Nanobody against UPF0102 protein HY044_01295: what each mutation does at the interface

The target is UPF0102 protein HY044_01295 from a Patescibacteria group bacterium, and the binder is a nanobody (VHH). None of this is bench data: the poses and the outcomes alike are computed by a structure prediction model, and no experiment has checked them.

Target sequence: MKQENKLKGSKGENIARVYLQNKGYKIIDQNFENKFGELDLIMSKENTLIFIEVKLKTGDDFGSPEEMINSHKLRQIQNTGVSYLQKFPEIDNLYAQKQIDAVCIVLGPKGKVIRINHYENITF

Starting nanobody: QVQLQESGGGLVQPGGSLRLSCAASGSIAGMIFNGWYRQDPGKGRELVALILIGDATKYAGSVKGRFTISRDNAKNTVYLEMSSLKPEDTAVYYCNALVRISSSSRESFWGQGTQVTVSS

Here is the predicted structure of the unmutated complex.
């Protein structure tokens, strides 16, 4: 399951980035990792910096991508996000508000996007 | 490898204007932001202006309303338009870039600096 996720992760991130850009979000950074975890997309809208977790599923036999977002994963993203902001205070100082969002994507058999759902501010 | 080349510094009278330029070359695909910093001898480096790849900007309070940062993406060049210059703006100005090198590495690159002197 996790073995072949590298290509799916990159594809899902590209789909999510374009989707959010069309909604007026702006890319800042992407694919940050450290020993605490990973940040998929780092984007902004207005005065808010948003860490975006992207989940992608193909087919319908394995549950929904939303099921992959749990309290442990959110805590990992939050801790990694704090570390990111401490390391790059220039970015931290640009935005008064920070939040974590999720973008959940389901692809069909031919790789067509069946659905995209954007969940805003999924912490606290 | 990212190289930053500043230009446009010089001597100017109080109230005058200058335009600083910073041309970026090399492996710049992962650019996150550009900044202008300035430094007096014996002091730390002060952020003057910052521009994200998505064009959000920030200015030091001491230059707000007088300085404008902008980017020409076609030329990979960042500008600092300085107007209403004051003697306290005298400093060496450094161009800065933060660039994503890999998933675990972001690196800061600096130009050599360009002198701005504001004196009557």
């Amino acid at each position: 399951m996790k073995q072949e996720n590298k290509l799916k992760g990159s594809k899902g991130e590209n789909i999510a980035r374009v989707y959010l850009q069309n909604k007026g979000y702006k890319i800042i950074d992407q694919n940050f990792e450290n020993k605490f975890g990973e940040l998929d997309l780092i984007m902004s809208k207005e005065n808010t910096l948003i860490f975006i977790e992207v989940k992608l599923k193909t087919g319908d036999d394995f549950g929904s991508p939303e099921e992959m977002i749990n309290s442990h994963k959110l805590r990992q993203i939050q801790n990694t996000g704090v570390s990111y902001l401490q390391k790059f205070p220039e970015i931290d100082n640009l935005y008064a508000q920070k939040q974590i969002d999720a973008v959940c994507i389901v692809l069909g058999p031919k790789g067509k996007v069946i659905r995209i759902n954007h969940y805003e501010n999924i912490t606290f | 490898q990212v190289q930053l080349q500043e230009s446009g510094g010089g001597l100017v009278q109080p109230g005058g204007s200058l335009r600083l330029s910073c041309a970026a070359s090399g492996s710049i695909a992962g650019m996150i932001f550009n900044g202008w910093y300035r430094q007096d001898p014996g002091k730390g480096r002060e952020l003057v202006a910052l521009i994200l790849i998505g064009d959000a900007t920030k200015y030091a309070g001491s230059v707000k309303g007088r300085f404008t940062i902008s980017r020409d993406n076609a030329k990979n060049t960042v500008y600092l338009e300085m107007s209403s210059l004051k003697p306290e703006d005298t400093a060496v100005y450094y161009c800065n870039a933060l660039v994503r090198i890999s998933s675990s590495s972001r690196e800061s690159f600096w130009g050599q600096g360009t002198q701005v002197t504001v004196s009557s």

Numbering simply runs along each chain as shown, so it won't match Kabat or IMGT.

The starting design sits across two neighbouring features of the target: the strand from Lys26 to Phe33, and the helical stretch that ends near Leu94 and Tyr95. In CDR1, the binder's Ile32 rests on target Ile28 and Asp29, while Phe33 covers Glu90 and Ile91. In CDR2, Leu50 and Leu52 lie against the greasy end around Leu94, and Lys58 reaches Asn93 and Leu94. CDR3 handles most of the polar work. Its Arg100 and Arg106 both form salt bridges with Asp29, Ser103 hydrogen-bonds with Glu33, and Leu98 sits on Phe88. This design is the first incumbent, and each variant below is compared with whatever the incumbent is at that point.

1. The first variant carries L52Y, in CDR2. Leu52 touches target Ile28, Leu94 and Tyr95, an almost entirely hydrophobic patch. The mutation is predicted to be harmful, so the incumbent stays. The model no longer places the variant confidently on the target, which leaves no new contacts to read. A likely reason is size: tyrosine is much bulkier than leucine and may not fit the same space.

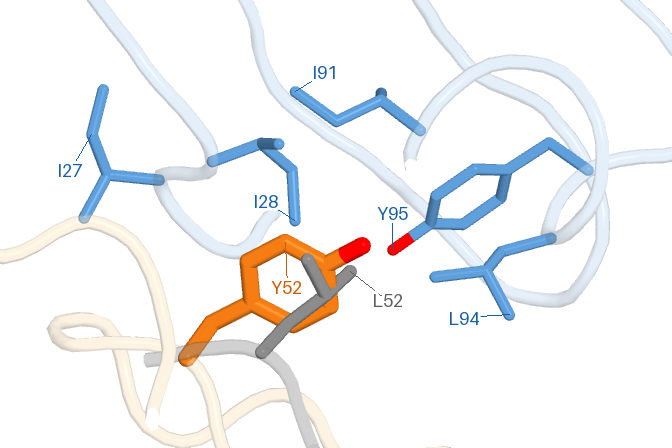
Close-up of L52Y, with the old side chain gray, the new one orange, and target residues Ile27, Ile28, Ile91, Leu94 and Tyr95 blue. Here and below, any dashes link polar atoms that lie close in one sampled model; the text counts only contacts that most of the models share.

2. Next comes R106K, in CDR3. Arg106 does several jobs at once: a salt bridge with target Asp29, a hydrogen bond from its side chain to the backbone of Gln30, and contact with Phe32 and Phe88. The model predicts a large loss, and the mutation is dropped. There is again no reliable pose. Lysine keeps the positive charge, so charge alone doesn't seem to be enough here; arginine's larger, flatter head group probably matters too.

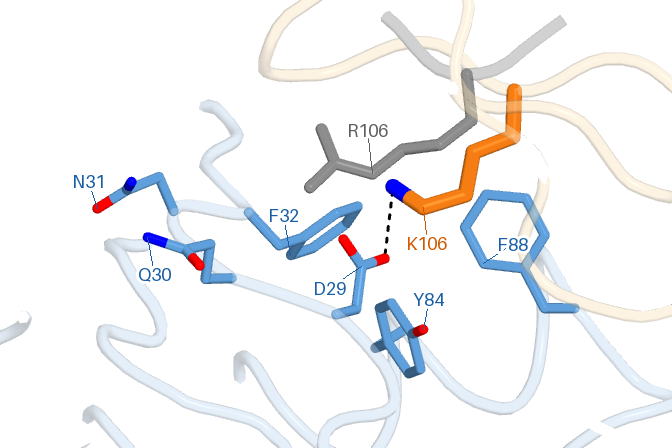
Close-up of R106K beside target residues Asp29, Gln30, Asn31, Phe32, Tyr84 and Phe88.

3. This variant pairs S104T with R106Y, both in CDR3. Ser104 only grazes target Glu33 and Lys87, while Arg106 has the Asp29, Gln30, Phe32 and Phe88 contacts just described. Together the two are predicted to be strongly harmful, and the incumbent is unchanged. The binding pose is lost. Tyrosine can't replace arginine's positive charge opposite Asp29, which may be part of the problem, but the pair doesn't show how much either mutation contributes.

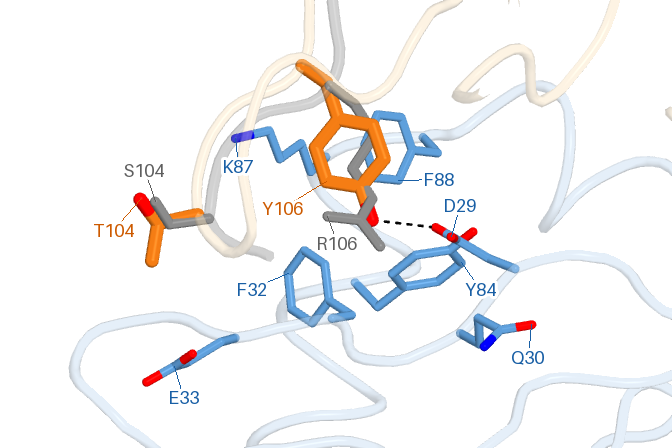
Close-up of S104T and R106Y beside target residues Asp29, Gln30, Phe32, Glu33, Tyr84, Lys87 and Phe88.

4. I32P changes CDR1, where Ile32 lies against target Ile28 and Asp29. A large predicted loss follows, and the mutation isn't kept. The model finds no pose it trusts for this variant. Proline restricts the backbone as well as shrinking the side chain, so it may disturb the loop itself, though a single variant can't separate those two effects.

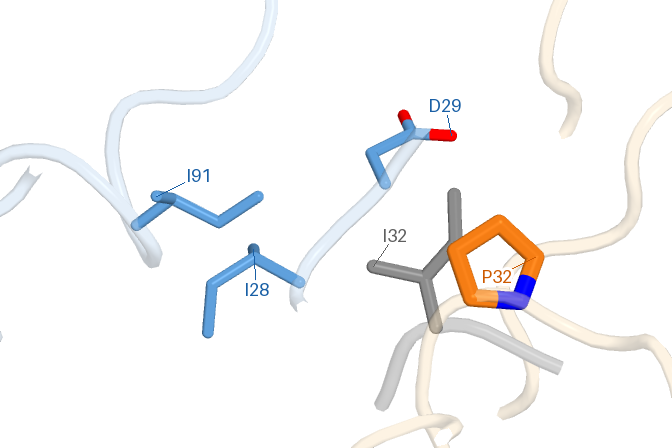
Close-up of I32P beside target residues Ile28, Asp29 and Ile91.

5. S104N tests position 104 by itself. As before, Ser104 makes only slight contact with target Glu33 and Lys87. The mutation is predicted to be harmless, with no real change either way, so the incumbent stays as it is. Asn104 now rests more firmly on Glu33, but that extra contact brings no predicted benefit. This position looks like the edge of the interface.

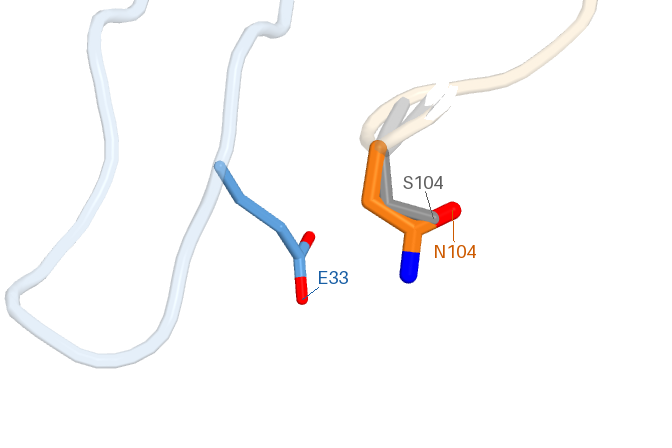
Close-up of S104N beside target residue Glu33.

6. R106L returns to the arginine that holds Asp29 and the Gln30 backbone and lies along Phe32 and Phe88. Here, too, the predicted loss is large, and the incumbent survives. No dependable pose remains. Leucine could suit the two phenylalanines, but it has neither the charge nor the hydrogen-bonding ability for Asp29 and Gln30, which is the likely weakness.

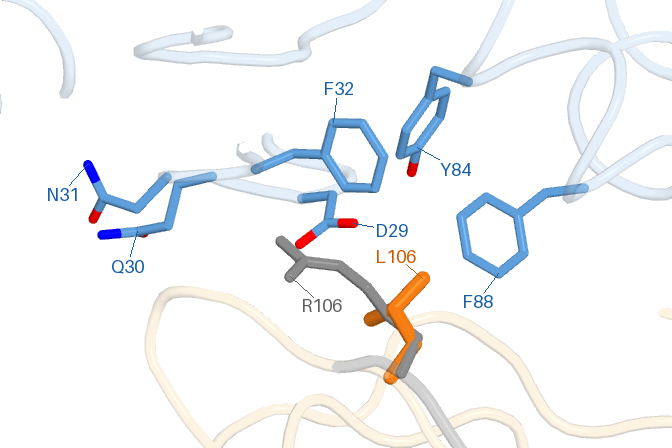
Close-up of R106L, with the variant laid onto the earlier design's pose, beside target residues Asp29, Gln30, Asn31, Phe32, Tyr84 and Phe88.

7. S103P alters the CDR3 residue that meets target Glu33 through a backbone-to-backbone hydrogen bond, a further hydrogen bond and direct packing. The prediction is neutral: harmless, but no gain, so the mutation isn't carried forward. Pro103 keeps the backbone hydrogen bond and the packing and loses only the extra hydrogen bond. That suggests the extra bond adds little.

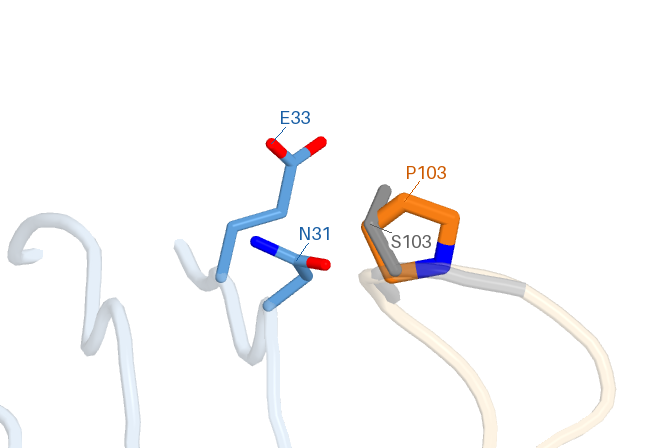
Close-up of S103P beside target residues Asn31 and Glu33.

8. L50F is a CDR2 mutation. Leu50 sits against target Glu90 and Leu94, on the helical side of the site. The variant is predicted to be strongly harmful and is set aside. The model can't settle on a pose for it. Phenylalanine is just as hydrophobic in character, so its greater bulk is the simplest suspect.

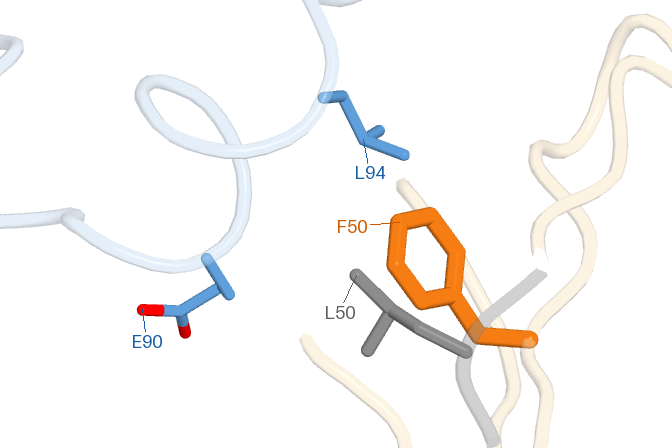
Close-up of L50F beside target residues Glu90 and Leu94.

9. L50Y places a different aromatic ring at the same spot, again replacing leucine's contacts with Glu90 and Leu94. The model forecasts another large loss, and the incumbent holds. As with phenylalanine, the pose isn't reliable. Tyrosine's hydroxyl group doesn't rescue the position, which fits the idea that a large ring is poorly accommodated here.

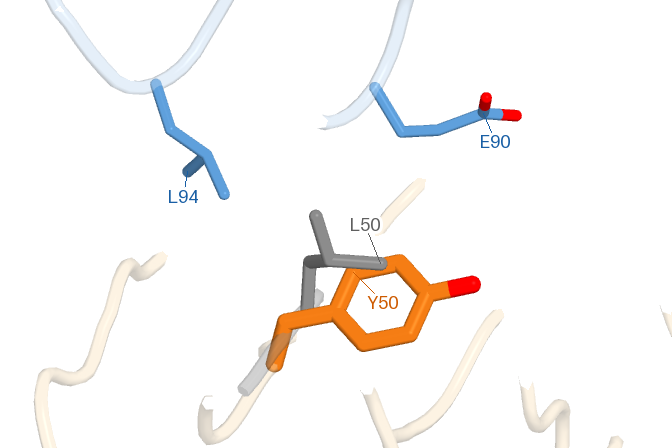
Close-up of L50Y beside target residues Glu90 and Leu94.

10. K58G removes a whole side chain from the end of CDR2. Lys58 lies along target Asn93 and Leu94. This mutation is predicted to be helpful, and the variant with K58G becomes the new incumbent. Gly58 has only a faint contact with Leu94, so the gain comes despite lost contact. One possible reading is that a long, charged lysine is a poor partner for Leu94, but the contacts don't prove it.

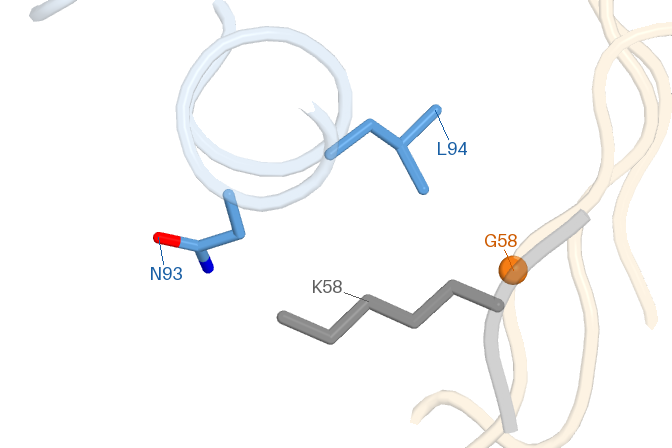
Close-up of K58G beside target residues Asn93 and Leu94.

11. S103A goes onto the K58G design. Ser103 still has its backbone hydrogen bond, its additional hydrogen bond and its packing, all with target Glu33. The outcome is a predicted tie, so the incumbent keeps its serine. Ala103 retains the backbone bond and the packing, just as proline does, and the side chain's hydroxyl again looks dispensable.

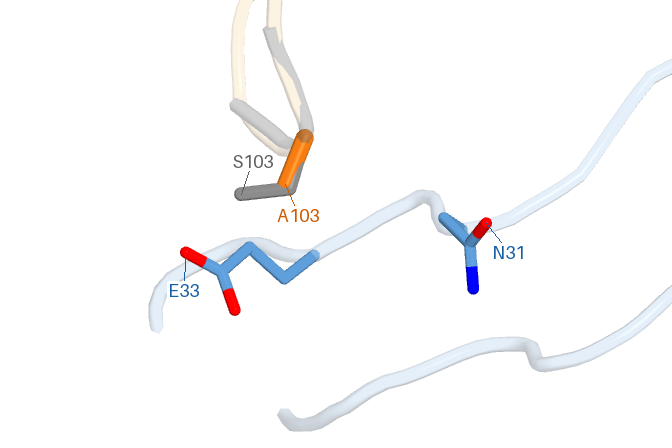
Close-up of S103A beside target residues Asn31 and Glu33.

12. This variant combines L50I in CDR2 with R106Q in CDR3. Leu50 touches Glu90 and Leu94; Arg106 holds Asp29 and the Gln30 backbone while resting on Phe32 and Phe88. The pair is predicted to be strongly harmful and goes no further. No trustworthy pose comes out. Glutamine is polar but uncharged, so losing the salt bridge with Asp29 is a plausible factor. Whether L50I hurts, helps or does nothing can't be told from this pair.

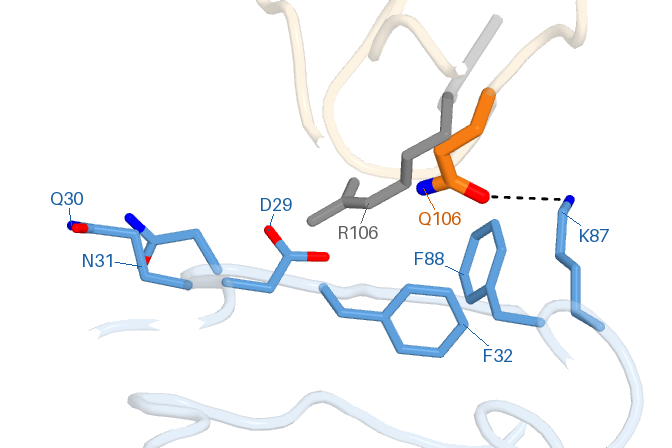
Close-up of R106Q beside target residues Asp29, Gln30, Asn31, Phe32, Lys87 and Phe88.

13. A56L enlarges a small CDR2 residue that just brushes target Tyr95. The mutation is predicted to be harmful, and Ala56 stays. Yet Leu56 does gain contact, resting on both Leu94 and Tyr95. The contacts don't explain the loss; they mainly show that more hydrophobic contact isn't automatically better.

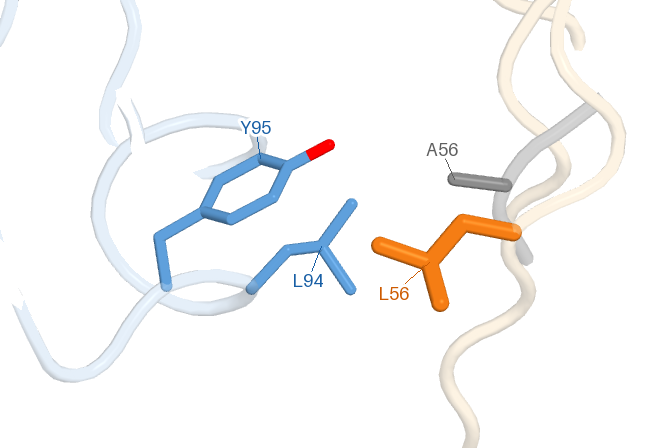
Close-up of A56L beside target residues Leu94 and Tyr95.

14. Two mutations arrive together: I53R in CDR2 and S108Y late in CDR3. Ile53 lies on target Ile27, whereas Ser108 has no steady contact with the target. The model predicts a gain, and both mutations join K58G in the new incumbent. Arg53 still lies on Ile27, and Tyr108 now hydrogen-bonds to Glu90 and packs against it. That new contact is a reasonable source of the improvement, but the two mutations are never separated, so the credit stays shared.

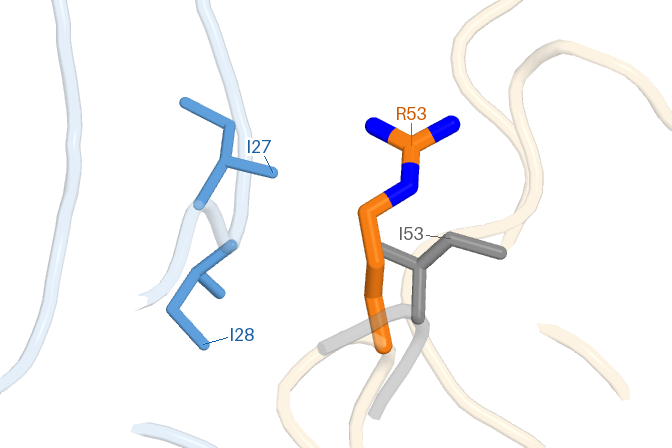
Close-up of I53R beside target residues Ile27 and Ile28.

15. L52A comes back to the position from the first variant, where Leu52 meets Ile28, Leu94 and Tyr95. It is predicted to be helpful, and the incumbent now carries L52A as well. Ala52 makes only light contact with those same three residues. Elsewhere, though, the binder's Ile32 picks up Ile91, Arg53 adds Ile28, and Ala56 settles on Tyr95. A smaller residue may let its neighbours sit closer, which would also fit the poor result with bulky tyrosine.

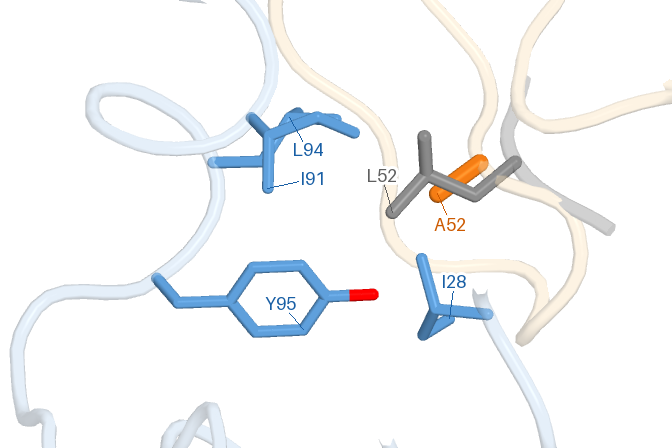
Close-up of L52A beside target residues Ile28, Ile91, Leu94 and Tyr95.

16. L50V trims the leucine that contacts Glu90 and Leu94. This one is predicted to be harmless, level with the incumbent, which keeps Leu50. Val50 still rests on Leu94 but no longer on Glu90. A modest hydrophobic side chain seems to be enough here, in contrast to the two aromatic rings.

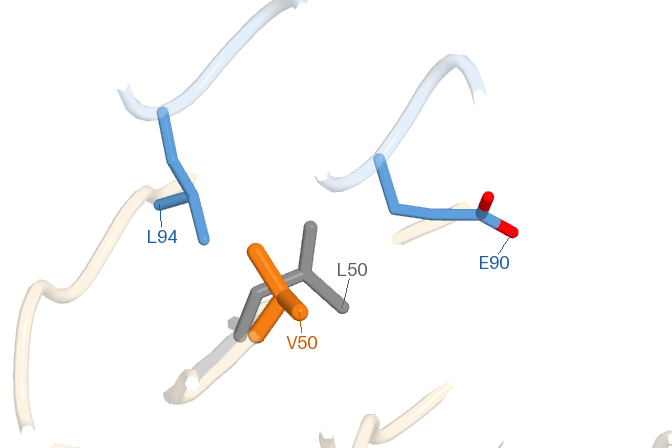
Close-up of L50V beside target residues Glu90 and Leu94.

17. R100Y replaces a CDR3 arginine. In the current incumbent, Arg100 hydrogen-bonds through its side chain to the backbone of target Gln30; the salt bridge with Asp29 seen in the starting design is no longer there. The predicted change is negligible, and Arg100 remains. Tyr100 only skims Asp29, Asn31 and Gln30. Losing that hydrogen bond costs little in the model, perhaps because Arg106 already covers the same area.

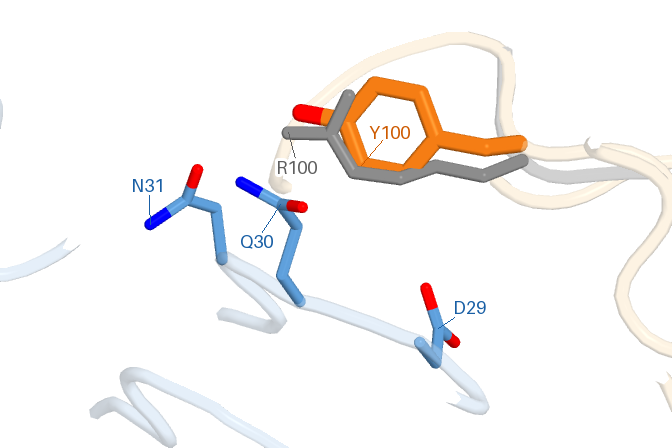
Close-up of R100Y beside target residues Asp29, Gln30 and Asn31.

The overall best is therefore the incumbent from the L52A variant, carrying L52A, I53R, K58G and S108Y. It is a large predicted gain over the starting design, and the model is confident in its interface.

Final nanobody: QVQLQESGGGLVQPGGSLRLSCAASGSIAGMIFNGWYRQDPGKGRELVALIARGDATGYAGSVKGRFTISRDNAKNTVYLEMSSLKPEDTAVYYCNALVRISSSSREYFWGQGTQVTVSS

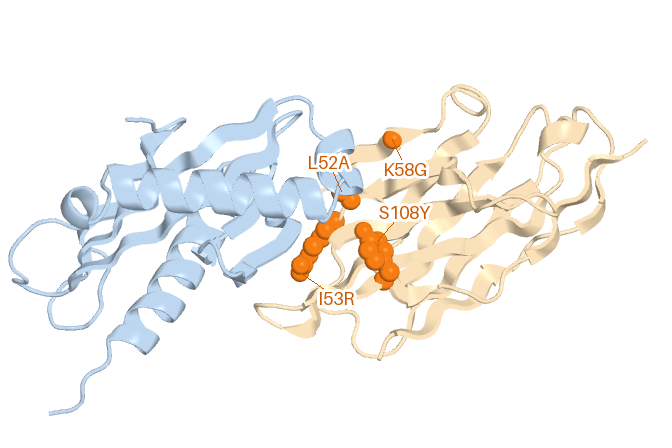
The whole final complex, with the target pale blue, the binder pale orange, and the side chains that differ from the start as orange spheres.

What does this target want from a binder? The predictions favor an arginine at position 106 above all. It reaches Asp29, the Gln30 backbone, Phe32 and Phe88 together, and no variant that replaces it keeps a reliable pose, although two of those variants also carry a second mutation. Position 50 favors a compact hydrophobic residue against Leu94: leucine and valine do equally well, aromatic rings do badly, and isoleucine is untested alone. Position 52 favors something small, and alanine is the better choice at 56 than leucine.

At 103, the backbone hydrogen bond with Glu33 survives serine, proline and alanine alike, so the side chain there is fairly free. Positions 100 and 104 also tolerate the single changes tried. Glycine beats lysine at 58. Tyrosine at 108 looks attractive for Glu90, and arginine at 53 is compatible with Ile27 and Ile28, but those two are supported only as a pair. Ile32 is best left alone, at least as far as proline goes. Phe33 and Leu98 hold their contacts with Glu90, Ile91 and Phe88 throughout and are never varied, so their importance remains an assumption.

The main things to avoid are giving up Arg106 and forcing bulk into the CDR2 positions near Leu94.